# Reading an interface: a minibinder for the copper chaperone PCu(A)C

The target is the copper chaperone PCu(A)C from an Anaerolineae bacterium.

Target sequence: MKRYVVLILLTALSMSACTPKEGIEVRDAWMNPVSRGNNGAVYLVIHNYNETDDTVIGASSALADVVELHRSTMVNDVVQMQLLESVPLPAGETVEFTPGNLHITLNNLKQALQIGETFNVTLHFQNSADVTVSVEVHTGTDHSDH

Starting binder, 68 residues: QQPQFRFEFPPNADNIPLSEVEYFIQRLRSMLQQLRQQGGPENEELIRRIERLLRFFERIRERLLRRQ

This is the structural model for those sequences.
């Protein structure tokens, strides 16, 4: 007496198809037009998809020898602009660099930058590989979805 | 650690990126509108300080635009 119990389970395939997104995402990088020798502020959005905290520890660009992390604040008639050594990126969170708050300052730009041009900025992280993004030169009003 | 240094109005105004100056101007104009609508003597001194700061940033903006 022989029984063939063959064939069942070609089934459990769908559940494992999703891998968690990981790494650092940087998007929506822009800057206003700037004359040579002036300072420029770069704005962007960073999301940390990792399960562990990270930190922005600096930035660089071929267009400026000095690139700094800054924060502006305004309370009533008091304006402060601060040099930051780093910017925390908590696990799973988004950090926004926006006018009047966090921004990357390119000091003493080596060339003028006009609307429609692009250039690269590299972000440096404590626990992640560098991320290089293309910065679009436009006015903030042209970037209306933020 | 606290900031390595801070920029306080007015010492390094020429180092402010234009987009930050424009943001400050917009914020100061909005604050003035709100304070003037509220009224009251307690806001009069604050209004005057904000008006001075607004004129200061408007002059910086003008200077930065001449460089373009």

The site combines target strands, bearing Tyr43, Ser72, Met74, Val79, Met81 and His103, with loops that include Asn38, Asn39, Asp77, Pro99 and Gly100. The binder's second helix lies across this surface, flanked by its third helix and the loop after its first.

All structures and binding changes here are computed, not measured. Each mutant is built on and compared with the baseline, the best design so far. Substitutions are always in the binder.

## 1. p.Phe7Ala + p.Ile16Ala + p.Ile50Leu

This mutant comes out ahead in the prediction and becomes the baseline. In helix 1, Ala7 gives up the contact Phe7 made with target Met81, while loop residue 16 still reaches that methionine as alanine. In helix 3, Leu50 rests against target Asp77, which isoleucine only grazed, and binder Met31 gains contact with target Met74. A closer fit may help, but no single substitution can take the credit.

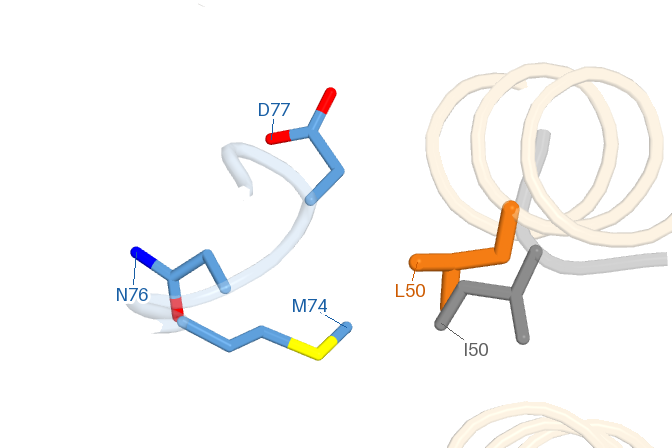
Position 50 in p.Ile50Leu near target Met74, Asn76 and Asp77, with the old side chain gray, the new one orange and target residues blue. Throughout, dashed lines are the polar contacts of just the one model drawn; the text follows the consensus of the predictions, so the two can differ.

## 2. p.Phe57Glu

Predicted affinity is lower, so Phe57 stays. Its ring, on helix 3, covers target Val79 and Met81, whereas glutamate only brushes Val79. Binder Ala16 and Phe24 also lose Met81, although Pro17 picks it up. A carboxylate is probably a poor substitute for an aromatic ring against these nonpolar side chains.

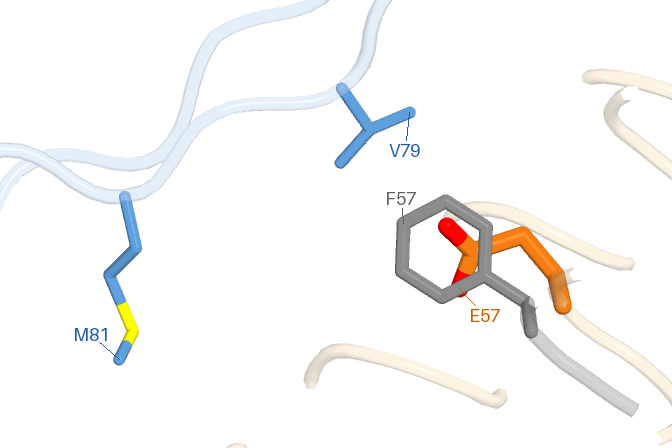
The p.Phe57Glu substitution beside target Val79 and Met81.

## 3. p.Pro17Val + p.Tyr23Asn + p.Leu50Ser

The mutant falls far behind in the prediction and is discarded. Val17 retains proline's loop contacts with target Asn39, Gly40 and Ala41. However, Asn23 in helix 2 hardly reaches target Pro99 and Gly100, where tyrosine lay, and Ser50 withdraws from target Asp77. The binder also shifts. Shortening these two side chains plausibly removes support, though their effects cannot be separated from the loss of proline's rigidity.

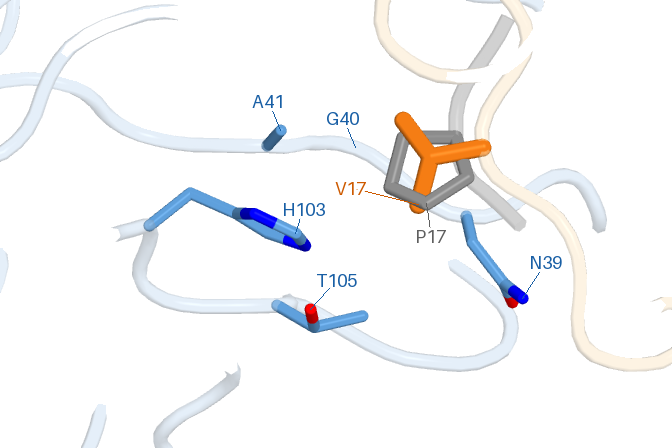
The p.Pro17Val substitution with target Asn39, Gly40, Ala41, His103 and Thr105.

## 4. p.Met31Ser

Predicted affinity is essentially unchanged, and the baseline stands. Met31 in helix 2 touches target Met74, while serine has no lasting partner. That contact appears dispensable, perhaps because binder Arg27, Leu28 and Phe24 also surround Met74.

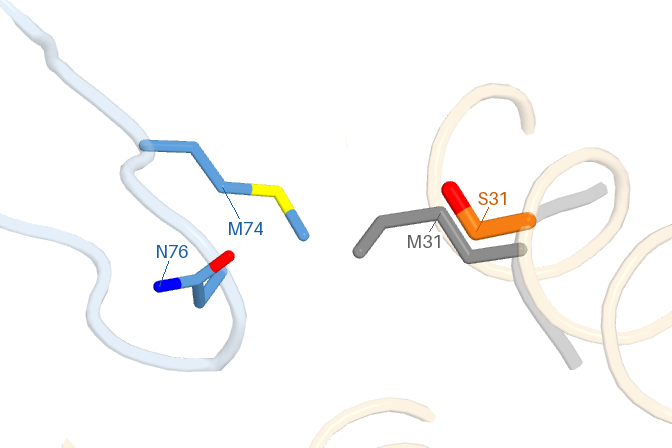
The p.Met31Ser substitution near target Met74 and Asn76.

## 5. p.Arg27Leu

This substitution is expected to reduce affinity sharply and is dropped. Arg27 in helix 2 lies along target Met74 and hydrogen-bonds to its backbone, something a leucine side chain cannot do. The binder adopts a different pose, leaving Leu27 loosely near target Ala41, Tyr43, Met81 and His103. Arginine's reach and polar tip may help set the original orientation.

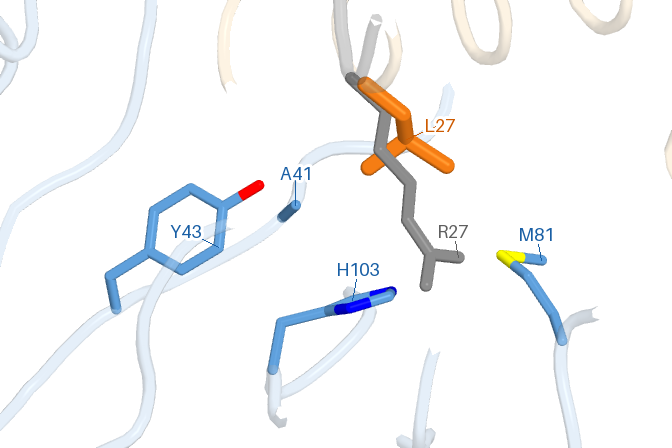
The p.Arg27Leu substitution with target Ala41, Tyr43, Met81 and His103, the old binder superimposed on the new pose.

## 6. p.Leu64Arg

The prediction is about level, so Leu64 remains. Both side chains at this helix 3 position only skim target Asn38, and the added charge finds no partner. Binder Arg67 loses its hydrogen bond to Asn38 without evident cost.

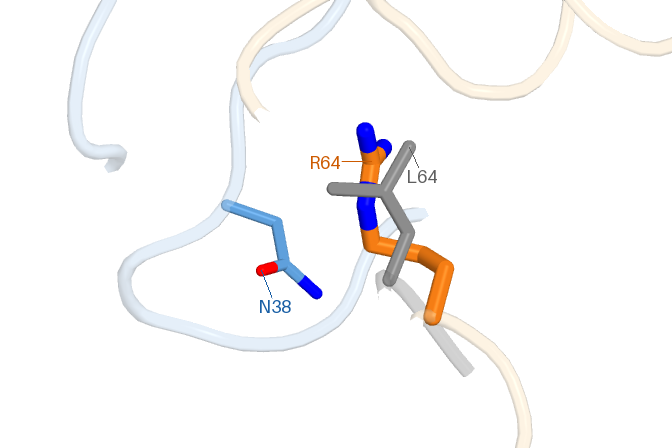
The p.Leu64Arg substitution near target Asn38.

## 7. p.Arg67Tyr

No appreciable change in affinity is predicted, and the baseline is retained. At the end of helix 3, tyrosine gives up arginine's hydrogen bond to target Asn38 and only grazes target Ser35. This peripheral bond seems to contribute little, perhaps because water can replace it.

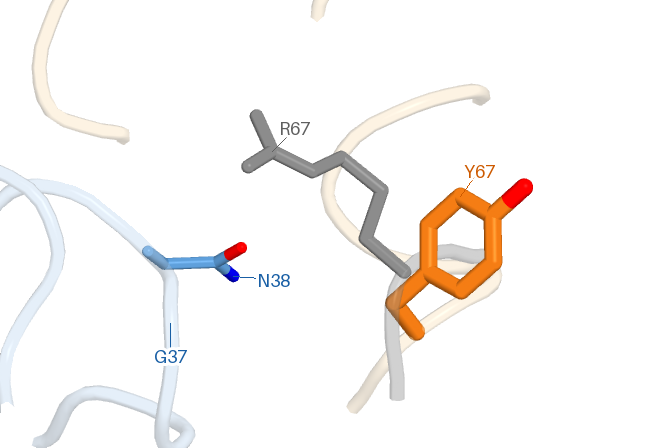
The p.Arg67Tyr substitution near target Gly37 and Asn38.

## 8. p.Glu20Thr + p.Leu46Ile + p.Arg49Gln

This combination comes out far behind in the prediction and is set aside. It yields no reliable placement on the target, so only the old contacts can be described. Glu20 in helix 2 hydrogen-bonds to target Tyr43, Ser72 and the Gly100 backbone, and touches Pro99 and His103. In helix 3, Leu46 and Arg49 meet target Asp77, the arginine through a salt bridge. Threonine is probably too short for Glu20's network, and glutamine lacks arginine's charge, but the loss cannot be apportioned.

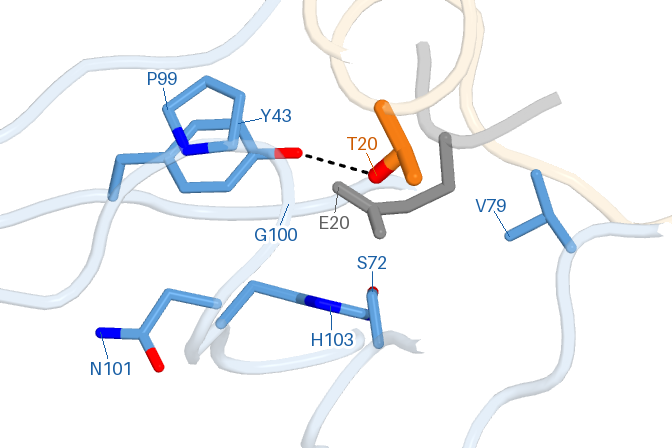
The p.Glu20Thr substitution with target Tyr43, Ser72, Val79, Pro99, Gly100, Asn101 and His103.

## 9. p.Gln68Met

The mutant ties approximately with the baseline in the prediction and is not adopted. Glutamine and methionine both lean on target Ser35 from the binder's C-terminus, suggesting that this contact does not require a polar side chain.

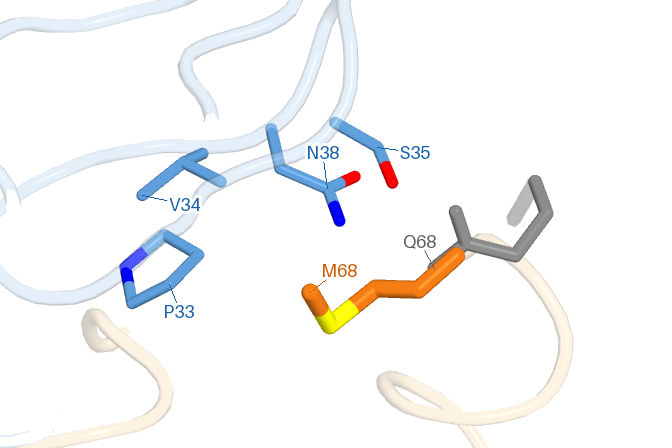
The p.Gln68Met substitution beside target Pro33, Val34, Ser35 and Asn38.

## 10. p.Leu18Met

Predicted affinity hardly moves, and Leu18 is kept. At the start of helix 2, either residue has only marginal contact with target Asn39. Exchanging similarly sized nonpolar groups here leaves the interface much as it was.

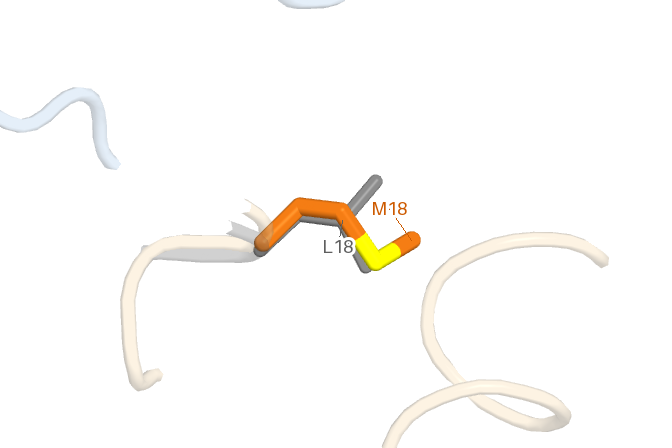
The p.Leu18Met substitution, with no target residue close enough to be drawn.

## 11. p.Glu20Leu + p.Leu53Phe + p.Arg67Gln

Predicted affinity is much lower, and none of these substitutions is carried forward. Leu20 touches target Ser72 but makes none of glutamate's hydrogen bonds. Phe53 in helix 3 largely loses leucine's contact with target Asp77. Gln67 still hydrogen-bonds to target Asn38 and adds a backbone bond to Ser35. The missing Glu20 network is a likely cause, though Phe53 may contribute.

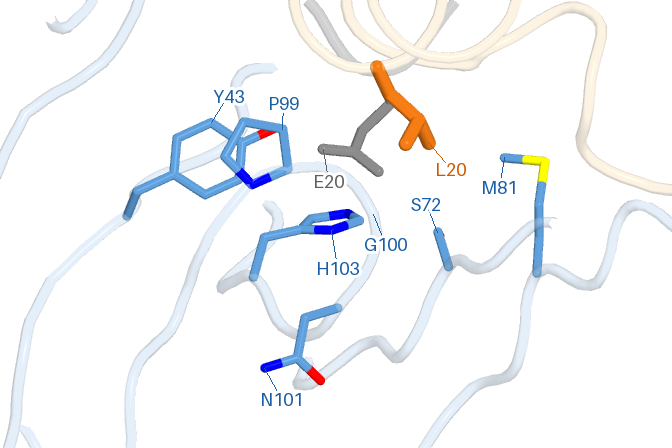
The p.Glu20Leu substitution with target Tyr43, Ser72, Met81, Pro99, Gly100, Asn101 and His103.

## 12. p.Arg27Gln + p.Phe57Met + p.Arg67Ile

Together these are expected to reduce affinity greatly, so the baseline holds. The modelled complex is too uncertain to supply new contacts. The replaced residues served target Met74 (Arg27), Val79 and Met81 (Phe57), and Asn38 (Arg67). Since position 67 tolerates tyrosine, suspicion falls mainly on the shorter side chain at 27 and the missing ring at 57.

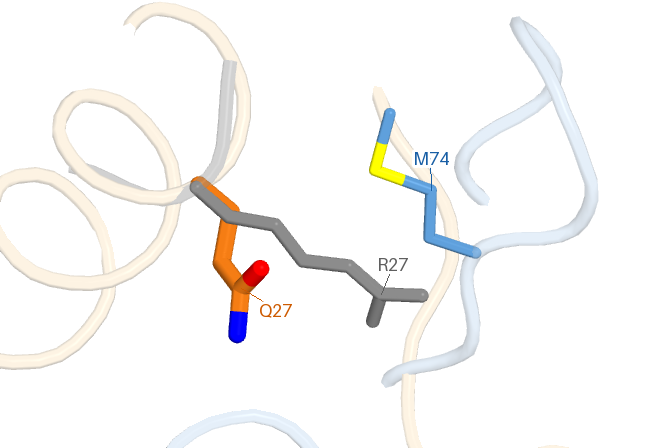
The p.Arg27Gln substitution beside target Met74, with the mutant superimposed on the earlier design's pose.

## 13. p.Glu20Trp + p.Phe24Trp + p.Gln68Glu

The prediction puts this mutant far behind, and it is rejected. Trp20 hydrogen-bonds to target Ser72 but loses Tyr43 and Gly100, lying against Val79 and Met81 instead. In helix 2, Phe24 spans target Ser72, Met74, Val79, Met81 and Gly100; Trp24 bonds to Ser72 and gains Thr73 but loses Met81 and Gly100. Glu68 scarcely reaches target Ser35. The binder shifts, and its Arg27 and Leu28 leave target Met74, suggesting that the bulky rings crowd the interface.

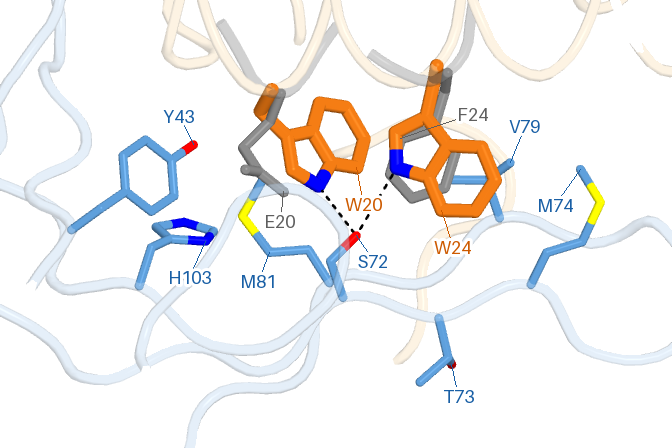
The p.Glu20Trp + p.Phe24Trp substitutions with target Tyr43, Ser72, Thr73, Met74, Val79, Met81 and His103.

## 14. p.Glu20Met

On its own, this substitution lowers predicted affinity severely, so Glu20 stays. No dependable pose emerges. Methionine has roughly glutamate's reach but lacks the carboxylate that accepts hydrogen bonds from target Tyr43, Ser72 and Gly100. This isolates position 20 and suggests that length is not enough, in keeping with the threonine, leucine and tryptophan mutants.

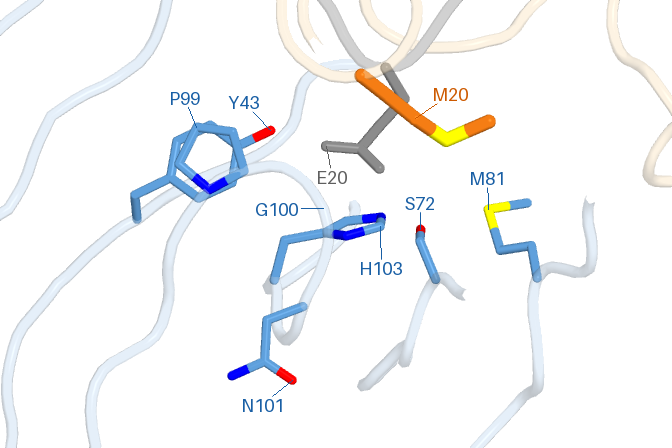
The p.Glu20Met substitution with target Tyr43, Ser72, Met81, Pro99, Gly100, Asn101 and His103.

## 15. p.Glu8Ala + p.Phe24Trp + p.Arg67Gln

The mutant comes out behind in the prediction and is not kept. In helix 1, where Glu8 had no stable partner, Ala8 touches target Gln80 and forms a main-chain hydrogen bond with Met81. Trp24 again bonds to target Ser72 and loses Met81, while Gln67 gives up the bond to target Asn38. Binder Arg27 leaves target Met74, as in the other Trp24 mutant. The larger ring may disturb its neighbours, although it is not tested alone.

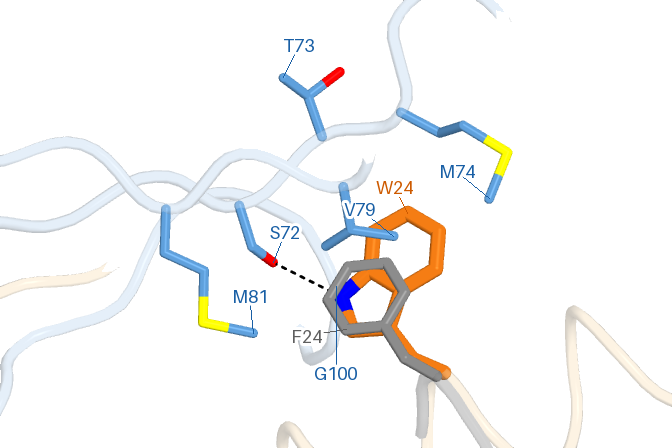
The p.Phe24Trp substitution with target Ser72, Thr73, Met74, Val79, Met81 and Gly100.

## 16. p.Tyr23Arg

A large drop in affinity is predicted, and Tyr23 is retained. The mutant has no trustworthy bound pose. Tyrosine lies against target Pro99 and Gly100, and aromatic rings generally stack well on proline and exposed backbone. Flexible, charged arginine probably cannot supply that face, nor can the small asparagine of mutant 3.

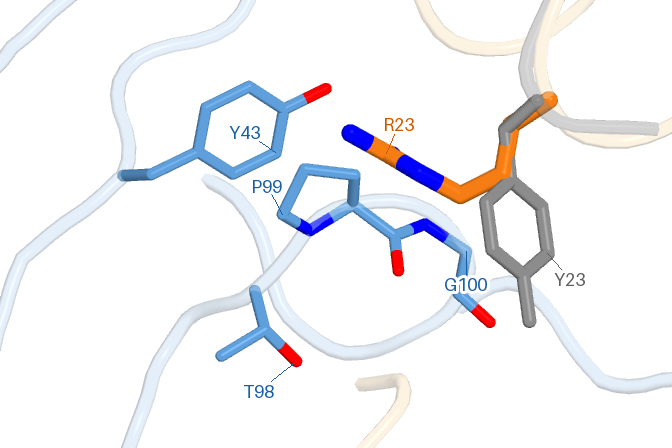
The p.Tyr23Arg substitution with target Tyr43, Thr98, Pro99 and Gly100, the mutant superimposed on the earlier design's pose.

## 17. p.Leu46Arg

This substitution is expected to enhance affinity, and the mutant becomes the baseline. Leu46 in helix 3 merely rests against target Asp77; arginine keeps that contact and adds a salt bridge. Binder Arg49 sits less snugly against Asp77 but retains its own salt bridge. The added charge pairing is the likely source of the gain.

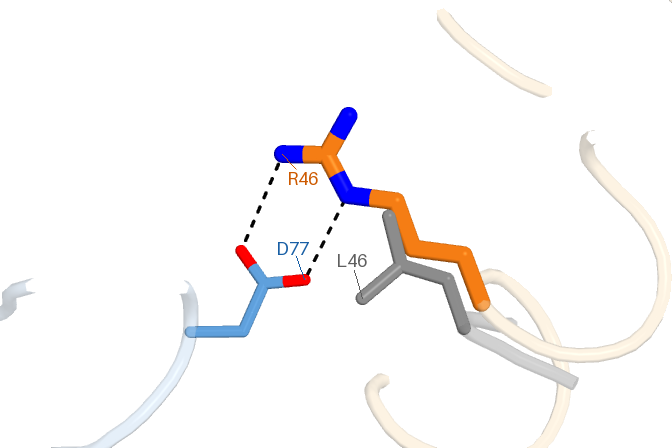
The p.Leu46Arg substitution beside target Asp77.

## 18. p.Met31Ala

Predicted affinity stays about the same, so Met31 remains. Alanine loses the contact with target Met74, while binder Phe24 gains one with target Thr73. Serine behaved likewise, supporting the view that position 31 does not need a long side chain.

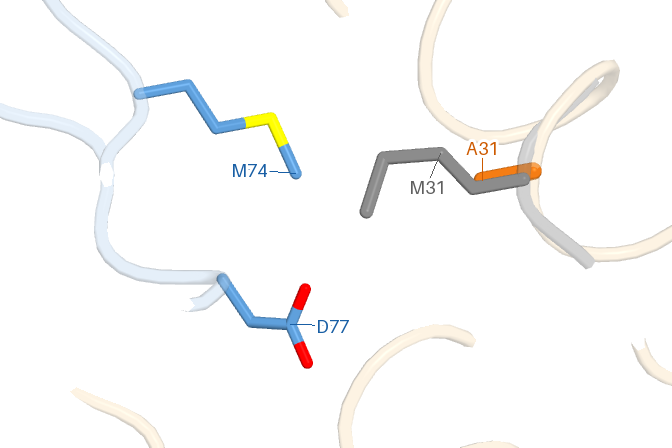
The p.Met31Ala substitution near target Met74 and Asp77.

## The resulting design

The best design overall is mutant 17, which carries p.Phe7Ala + p.Ile16Ala + p.Leu46Arg + p.Ile50Leu. It comes out far ahead of the starting binder in the prediction, with a confidently modelled interface.

Final sequence: QQPQFRAEFPPNADNAPLSEVEYFIQRLRSMLQQLRQQGGPENEERIRRLERLLRFFERIRERLLRRQ

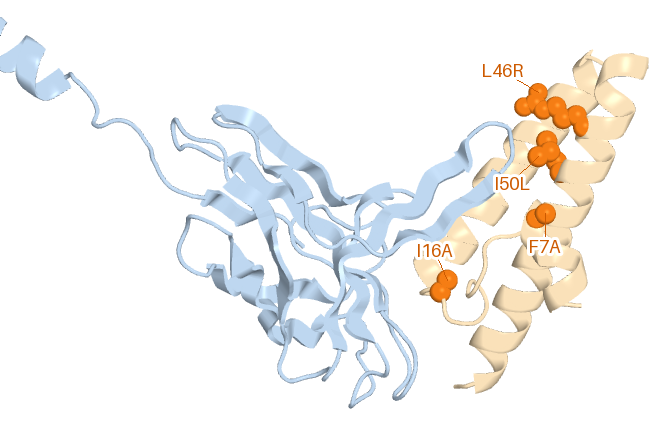
The whole final complex, with the target pale blue, the binder pale orange and side chains that differ from the start as orange spheres.

## What this target wants from a binder

The predictions favor an interface carried by helix 2. Binder Glu20 supplies a carboxylate to target Tyr43, Ser72 and the Gly100 backbone. Tyr23 presents an aromatic face to target Pro99 and Gly100, and Arg27 lays a long side chain with a polar tip along target Met74. Phenylalanine appears to suit position 24, among target Met74, Val79 and Met81, though that evidence comes from combined substitutions.

On helix 3, the predictions favor a nonpolar ring at 57 over target Val79 and Met81, and positive charge near target Asp77, with Arg46 joining Arg49. Leu50, Ala7 and Ala16 are supported only as a group. Binder positions 18, 31, 64, 67 and 68 tolerate the single substitutions tried, without predicted gain.

The changes to avoid, by these predictions, are removing the carboxylate at 20, replacing the ring at 23, shortening Arg27, putting an acid at 57 and, less certainly, enlarging Phe24 to tryptophan.